# An antibody Fv against a Paenibacillus macerans winged helix-turn-helix protein

The binder covered several helical segments and an exposed loop on the target, a winged helix-turn-helix domain-containing protein from Paenibacillus macerans. This surface mixed greasy side chains with polar and charged ones. All structures and effects described here came from computation, and none was measured in an experiment.

Target sequence: MKNDLPCALSHSEILLLTRLTENLGHIVRYNELLSVLFTEISVSDLQVYISRLRKKIEENPRKPKYLISIKGIGYMLMANRK

Starting Fv: VH: QVQLQQSGAELVRPGTSVKISCKASGYIETFRIMGWVKQRPGHGLEWIGDINTEIDRTNYNEKFKGKATLTADTSSSTAYMQLSSLTSEDSAVYFCATKRDGKQYWGQGTTLTVSS VL: DIQMTQSSSSFSVSLGDRTTITCKASEDIDAILAWFQQKPGNAPRLLISGSNTLQTGVPSRFSGSGSGKDYTLSITSLQTEDVATYYCQQYLKSPRTFGGGTKLEIK

In silico complex, binder last:
Amino acid sequence: MKNDLPCALSHSEILLLTRLTENLGHIVRYNELLSVLFTEISVSDLQVYISRLRKKIEENPRKPKYLISIKGIGYMLMANRK
Amino acid sequence: QVQLQQSGAELVRPGTSVKISCKASGYIETFRIMGWVKQRPGHGLEWIGDINTEIDRTNYNEKFKGKATLTADTSSSTAYMQLSSLTSEDSAVYFCATKRDGKQYWGQGTTLTVSS
Amino acid sequence: DIQMTQSSSSFSVSLGDRTTITCKASEDIDAILAWFQQKPGNAPRLLISGSNTLQTGVPSRFSGSGSGKDYTLSITSLQTEDVATYYCQQYLKSPRTFGGGTKLEIK
Repeated sequence: MKNDLPCALSHSEILLLTRLTENLGHIVRYNELLSVLFTEISVSDLQVYISRLRKKIEENPRKPKYLISIKGIGYMLMANRK
Repeated sequence: QVQLQQSGAELVRPGTSVKISCKASGYIETFRIMGWVKQRPGHGLEWIGDINTEIDRTNYNEKFKGKATLTADTSSSTAYMQLSSLTSEDSAVYFCATKRDGKQYWGQGTTLTVSS
Repeated sequence: DIQMTQSSSSFSVSLGDRTTITCKASEDIDAILAWFQQKPGNAPRLLISGSNTLQTGVPSRFSGSGSGKDYTLSITSLQTEDVATYYCQQYLKSPRTFGGGTKLEIK
């Protein structure tokens, strides 16, 4: 995943993607994702970071295939799928 | 080690404006988020807002929209909070804070007194 | 706004005792909660984030627990340096909000 990224990731995007990749195929709860970022931000700010990540890694950010929302729980990075 | 240095105490008249600065130095000089908190006796702590320079987003408590304006000059490692149309309700201690690598850093506080 | 309620504004406790401070949210905050300590004349100090994650340099006699709307901060074997006011804060939704504070005093 990281090897073929077409654009630079910010520091926080790297931290998020790293934690998601370490847990590939498993849900990472909001609380855990906030713990790798600045814990003074809210879940709404986390959503902005996720949106920016999707723009960089998804073919269609509005219909994500890899970085999936688990509503009310967290996010999951999916293994490669056709 | 002084990490966040806030500007000094202010004594001002109602209806004026004040701009409080928060200068980061050393390890946290490249802060990404700066939060601001108000503390009045009897009212505890209130979150005013934060500025996130990494995503160019400023979040305000609705209570402080129109009252507080948060800015940052990353080239000087300084965050600012301007408070406008001051009243006696704005008399408080104001703190800035940031976090890096799991550690939180706070300014020393700036006491604002709005006096007629 | 999510309201955070700390039902006790102050306690008196004895040195060496265990004490708990409670915080109730007006809605489920999924453990997205912090605890702060503040001594007079000082800035607040973050003790716990994520309801139960102890921050670097915070003594292990501090612990946090809770879920849903109900959270506690526990101090075992109270020390003189623990005399302070304690605030909870939710950061699930903007605006992040603090509880009213609980002042801890020595008997």

Numbering runs sequentially along each chain rather than by an antibody scheme. Binder residues are marked heavy or light, and all others belong to the target. Each variant was made from the running best and compared with it.

## CDR-H2 and the helix bearing Tyr49

The first variant combined heavy R32N, I55D and R57H, and predicted affinity fell sharply. Heavy Arg32 had rested against His11 and Phe38, heavy Ile55 against Val48, Tyr49 and Arg52, and heavy Arg57 had formed a salt bridge with Asp45. The model could not place the variant reliably, so the loss of that packing and charge pairing was only a plausible cause.

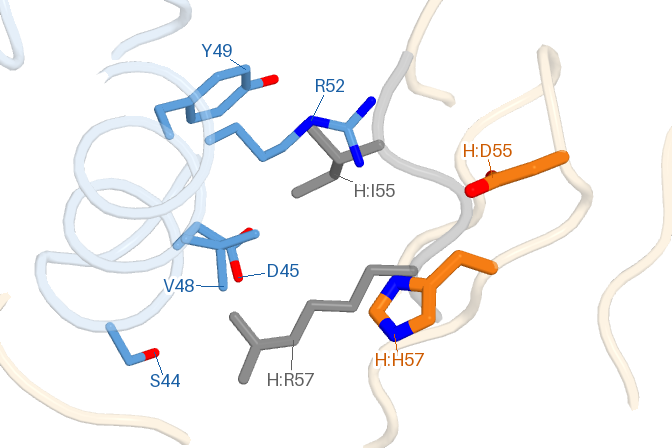
Heavy R57H and I55D laid onto the earlier pose near Asp45, Val48, Tyr49 and Arg52, with old side chains gray, new ones orange and target residues blue. Dashes in these pictures mark polar contacts in a single prediction; the description keeps to bonds found in a majority of the models.

With heavy E54V and light D30E and Y91R, the Fv was far less likely to bind, by the model. Heavy Glu54 had hydrogen bonded to Ser12 and Tyr49, light Asp30 had paired with Arg29, and light Tyr91 had lain against Leu34 and Thr39. No dependable structure emerged to separate the three effects.

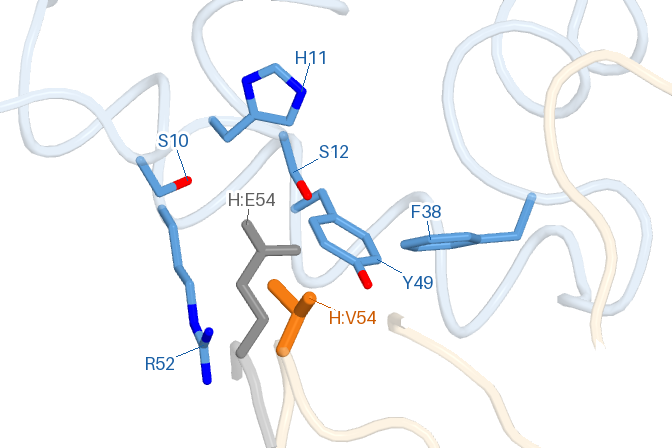
Heavy E54V near target Ser12, Phe38, Tyr49 and Arg52.

Heavy E54L alone had a strongly negative predicted effect, again leaving the binding mode uncertain. Leucine, like valine, cannot accept hydrogen bonds from the hydroxyls of Ser12 and Tyr49, which suggested that this position needed a polar group.

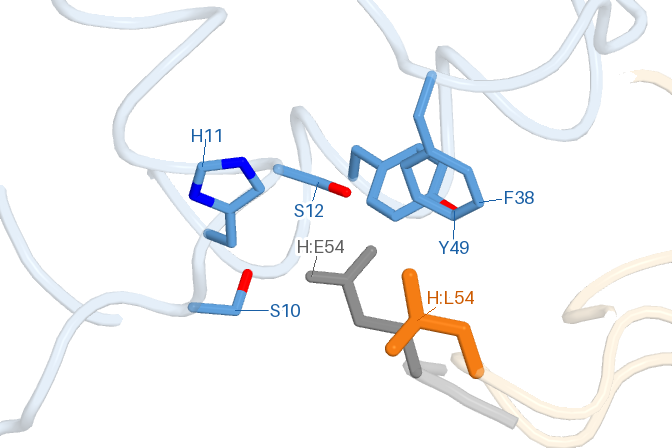
Heavy E54L near target Ser12, Phe38 and Tyr49.

Together, heavy I55V, R57K and N59Y were predicted to destabilize the complex. Heavy Arg57 and Asn59 had both engaged Asp45, beside the packing of heavy Ile55. Lysine kept the charge but offered fewer hydrogen-bonding options, and tyrosine added bulk, though without a trustworthy pose neither could be blamed.

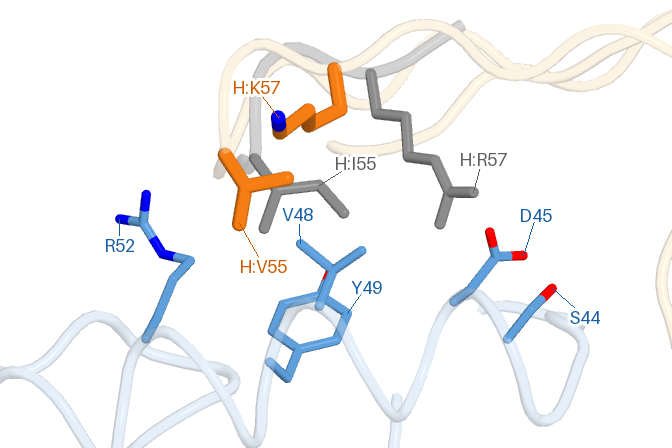
Heavy I55V and R57K near target Asp45, Val48, Tyr49 and Arg52.

Predicted affinity dropped steeply with heavy N52F and R57S plus light S94T. Phenylalanine could not repeat the hydrogen bond from heavy Asn52 to Tyr49, nor serine the salt bridge to Asp45, while light Ser94 had made no lasting contact. The new arrangement was unresolved, and the starting design remained the running best.

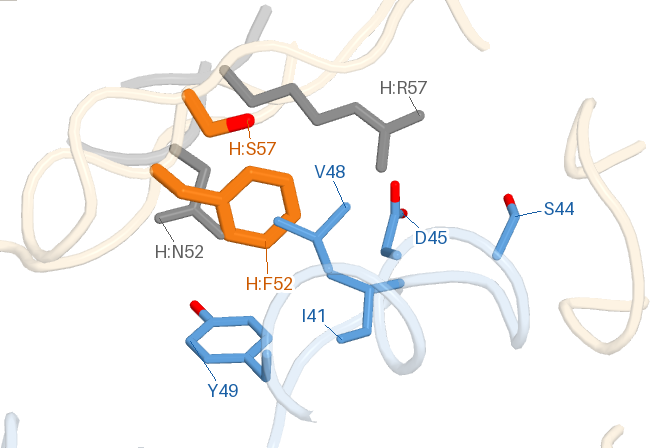
Heavy N52F and R57S near target Ser44, Asp45, Val48 and Tyr49.

## Around Val43, Ser12 and Asn31

Light L92Y left predicted affinity essentially unchanged and was not kept. Tyrosine leaned on Val43 as leucine had, although neighboring light Tyr91 lost its packing on Leu34. Either large side chain seemed able to cover the valine.

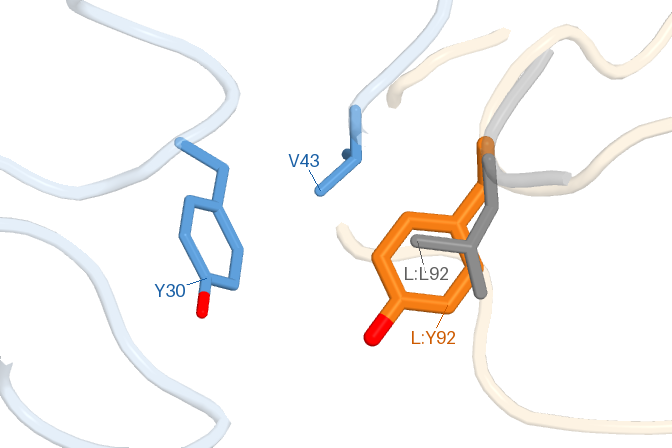
Light L92Y near target Tyr30 and Val43.

When heavy E54D and light T53R accompanied light L92Y, predicted affinity rose, and this variant became the running best. The shorter heavy Asp54 still hydrogen bonded to Ser12 and Tyr49, giving up a bond to the Ser12 backbone while its own backbone bonded to Arg52. Light Thr53 had made no stable contact, whereas arginine reached far enough to hydrogen bond to Asn31 and pack on Ser35. The backbone of light Ala31 also gained a bond to Asn31, and light Tyr92 stayed on Val43. L92Y had been neutral alone, so the other two mutations were likelier contributors, but neither was isolated.

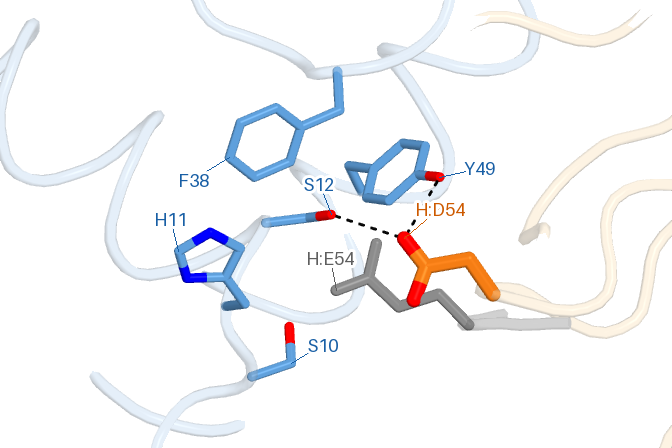
Heavy E54D near target Ser12, Phe38 and Tyr49.

The predicted effect of light A31S was negligible, and alanine was retained. Both residues bonded to Asn31 through their backbone, so the added hydroxyl apparently had little to offer.

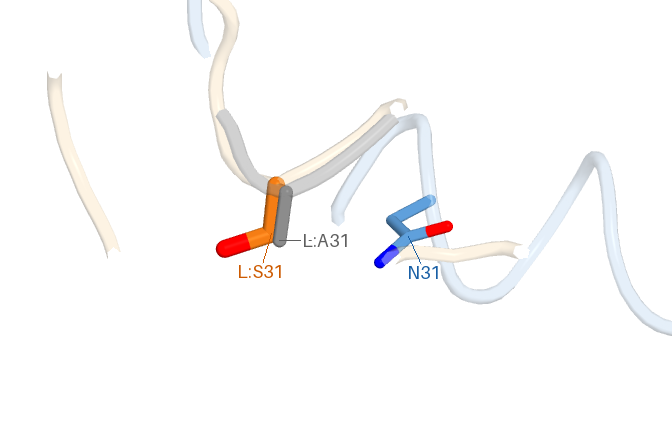
Light A31S beside target Asn31.

Light I32M made the Fv less likely to bind, by the model. Methionine kept isoleucine's packing on Asn31 and Leu34 and extended to Val43, but the backbones of light Ala31 and Gly50 lost their hydrogen bonds to Asn31. The longer, more flexible side chain may have disturbed that close fit.

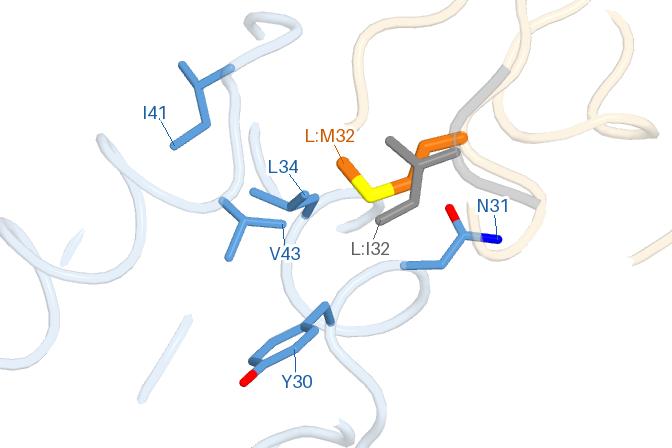
Light I32M near target Asn31, Leu34 and Val43.

## The Tyr49 helix and the loop from Phe38 to Ser42

Heavy I55V, now on its own, lowered predicted affinity. Isoleucine had spanned Asp45, Val48, Tyr49 and Arg52, while valine reached only the latter two. Heavy Asn52 and Asp54 lost contacts as well, suggesting that one extra carbon helped seat the whole of CDR-H2.

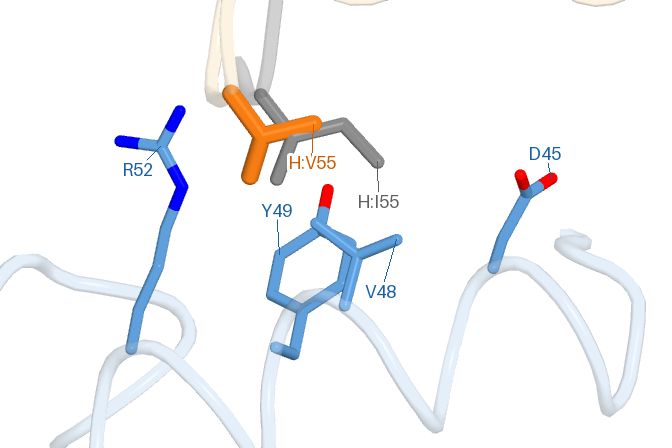
Heavy I55V against target Asp45, Val48, Tyr49 and Arg52.

Light Y91L was predicted to destabilize the complex. Tyrosine had only grazed Leu34 and the stretch from Glu40 to Val43, while leucine packed on Glu40. These contacts did not explain the decline.

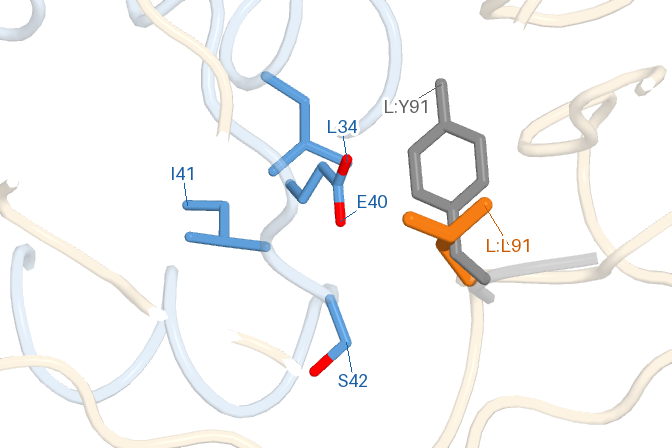
Light Y91L near target Leu34, Glu40, Ile41 and Ser42.

Heavy K99S had a positive predicted effect and was carried forward. Lysine had formed a salt bridge with Glu40, whereas serine hydrogen bonded to Glu40 and the Thr39 backbone. Heavy Ile33 gained packing on Glu40, and heavy Gln104 and light Leu46 reached Thr39, although CDR-H2 lost hydrogen bonds to Asp45 and Arg52. The small side chain probably let the target loop settle closer, outweighing the lost charge pair.

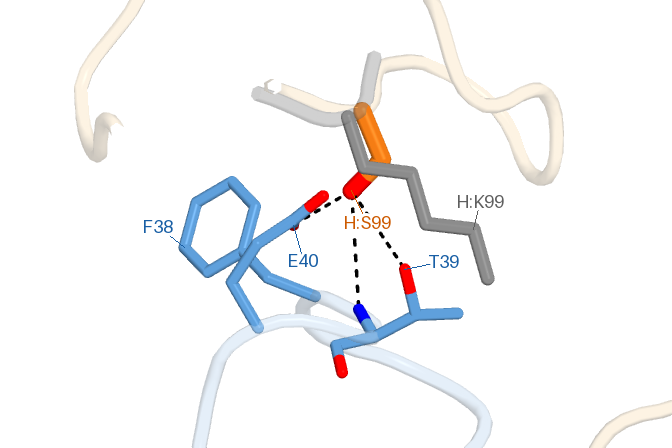
Heavy K99S near target Phe38, Thr39 and Glu40.

The predicted effect of light Y91D was severely negative. Tyrosine had brushed Asn31, Leu34 and the loop, but aspartate only skimmed Ile41 through Val43. Despite gains at Ile41 and Arg52, heavy Arg32 and Ile33 came off Phe38 and heavy Ser99 lost its bond to Glu40. A small, negatively charged group was probably a poor match for these largely nonpolar surroundings near an acidic residue.

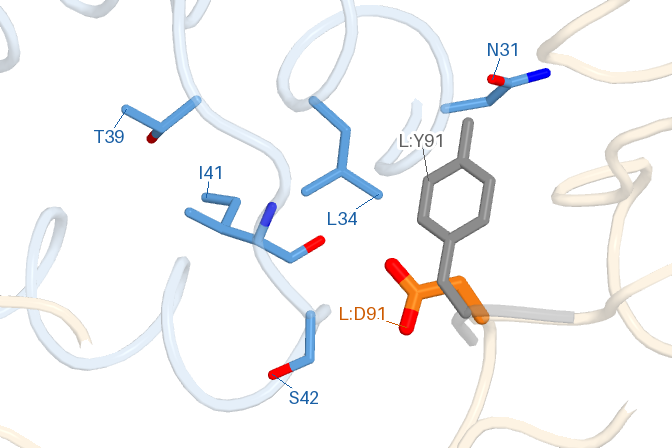
Light Y91D near target Asn31, Leu34, Thr39 and Ile41.

Predicted affinity fell with heavy N52T. Asparagine had hydrogen bonded to Tyr49, which threonine scarcely reached, and heavy Asp54 also lost its hold on that tyrosine. New packing on His11 and Leu34 evidently did not compensate, suggesting that the longer amide helped anchor Tyr49.

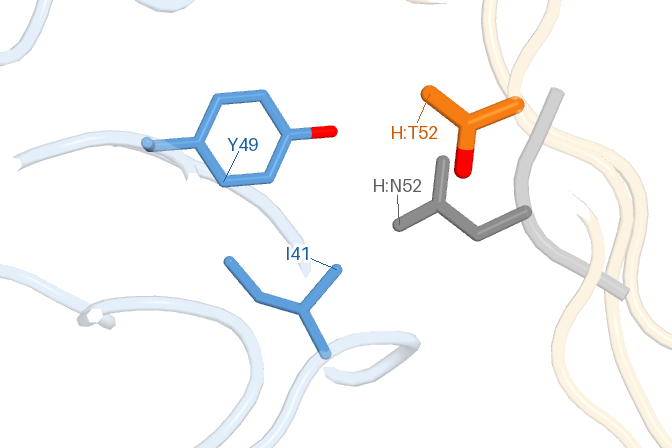
Heavy N52T near target Ile41 and Tyr49.

Light R96K was predicted to stabilize the complex and entered the running best. Arginine had hydrogen bonded to the backbones of Thr39, Glu40 and Ile41, whereas lysine bonded only to that of Glu40. Meanwhile heavy Asn52 regained a bond to Asp45 and light Tyr91 packed on Thr39. The slimmer cation may have let its neighbors fit better, since its own contacts did not account for the gain.

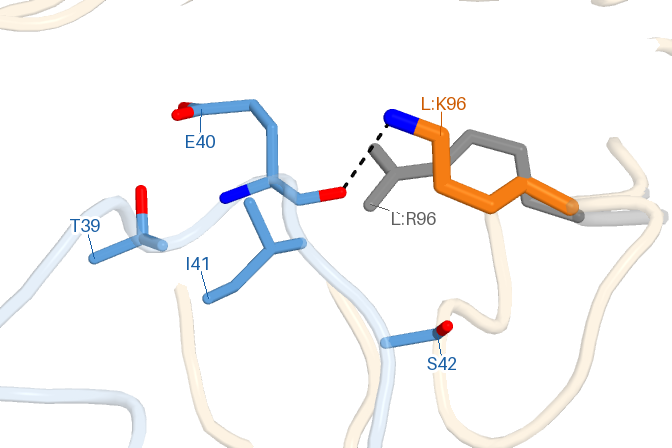
Light R96K beside target Thr39, Glu40, Ile41 and Ser42.

## Asp45, Asn31 and Thr39

Combining heavy N59M with light S49Y and R53V made the Fv much less likely to bind, by the model. Methionine lost asparagine's hydrogen bond to Asp45, valine lost arginine's contacts with Asn31 and Ser35, and the framework tyrosine packed on Thr39 as serine had. Heavy Asn52 also let go of Asp45, and the backbones of light Ala31 and Gly50 released Asn31. Stripping two polar sites was a likely cause, though individual shares were unknown.

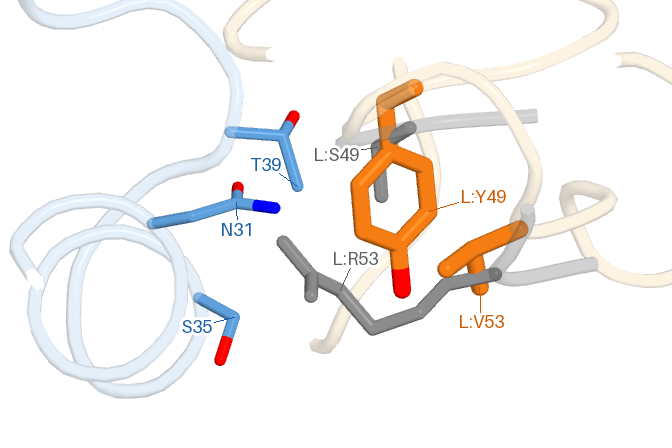
Light S49Y and R53V near target Asn31, Ser35 and Thr39.

Light Y91H made no appreciable difference to predicted affinity, so tyrosine stayed. Histidine traded packing on Thr39 for packing on Glu40 and hydrogen bonds to the Thr39 and Ile41 backbones, while light Arg53 slipped off Ser35. Set beside leucine and aspartate, this suggested that an aromatic ring suited the position.

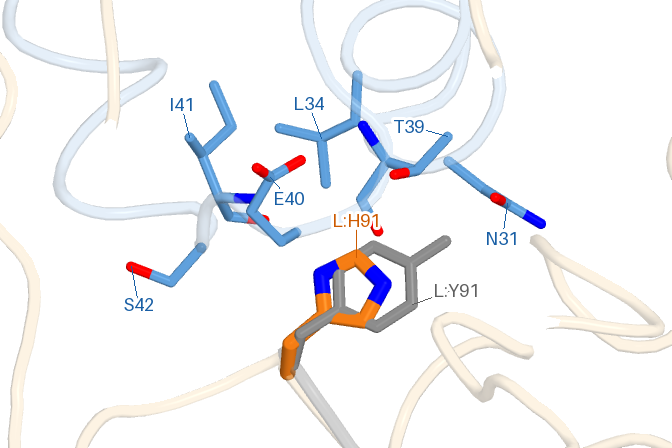
Light Y91H near target Leu34, Thr39, Glu40 and Ile41.

## What the target surface favors

The best design carried heavy E54D and K99S with light T53R, L92Y and R96K. By the model, it was far more likely to bind than the starting Fv, and its interface was predicted with confidence.

Final Fv: VH: QVQLQQSGAELVRPGTSVKISCKASGYIETFRIMGWVKQRPGHGLEWIGDINTDIDRTNYNEKFKGKATLTADTSSSTAYMQLSSLTSEDSAVYFCATSRDGKQYWGQGTTLTVSS VL: DIQMTQSSSSFSVSLGDRTTITCKASEDIDAILAWFQQKPGNAPRLLISGSNRLQTGVPSRFSGSGSGKDYTLSITSLQTEDVATYYCQQYYKSPKTFGGGTKLEIK

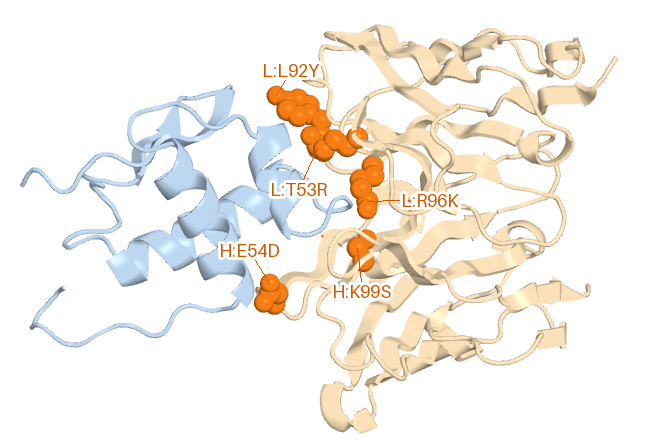
The final complex, with the target pale blue, the binder pale orange and side chains changed from the start as orange spheres.

Around Ser12 and Tyr49, the predictions favored a carboxylate at heavy 54, asparagine at heavy 52 and the full reach of isoleucine at heavy 55. Heavy Arg57 and Asn59 served Asp45, and light Asp30 paired with Arg29, though all three were tested only in combinations. Asn31 was best met by light-chain backbone hydrogen bonds, with isoleucine at light 32 and probably arginine at light 53. At the Thr39–Glu40 loop, the model preferred a small polar residue at heavy 99, lysine over arginine at light 96 and an aromatic ring at light 91. Val43 accepted either leucine or tyrosine at light 92.

The predictions argued against greasy replacements for the polar partners of Ser12, Tyr49, Asp45 and Asn31, against shortening heavy 52 or 55, and against an acid at light 91. They also disfavored gaining a local contact at the expense of neighboring hydrogen bonds, as methionine did at light 32.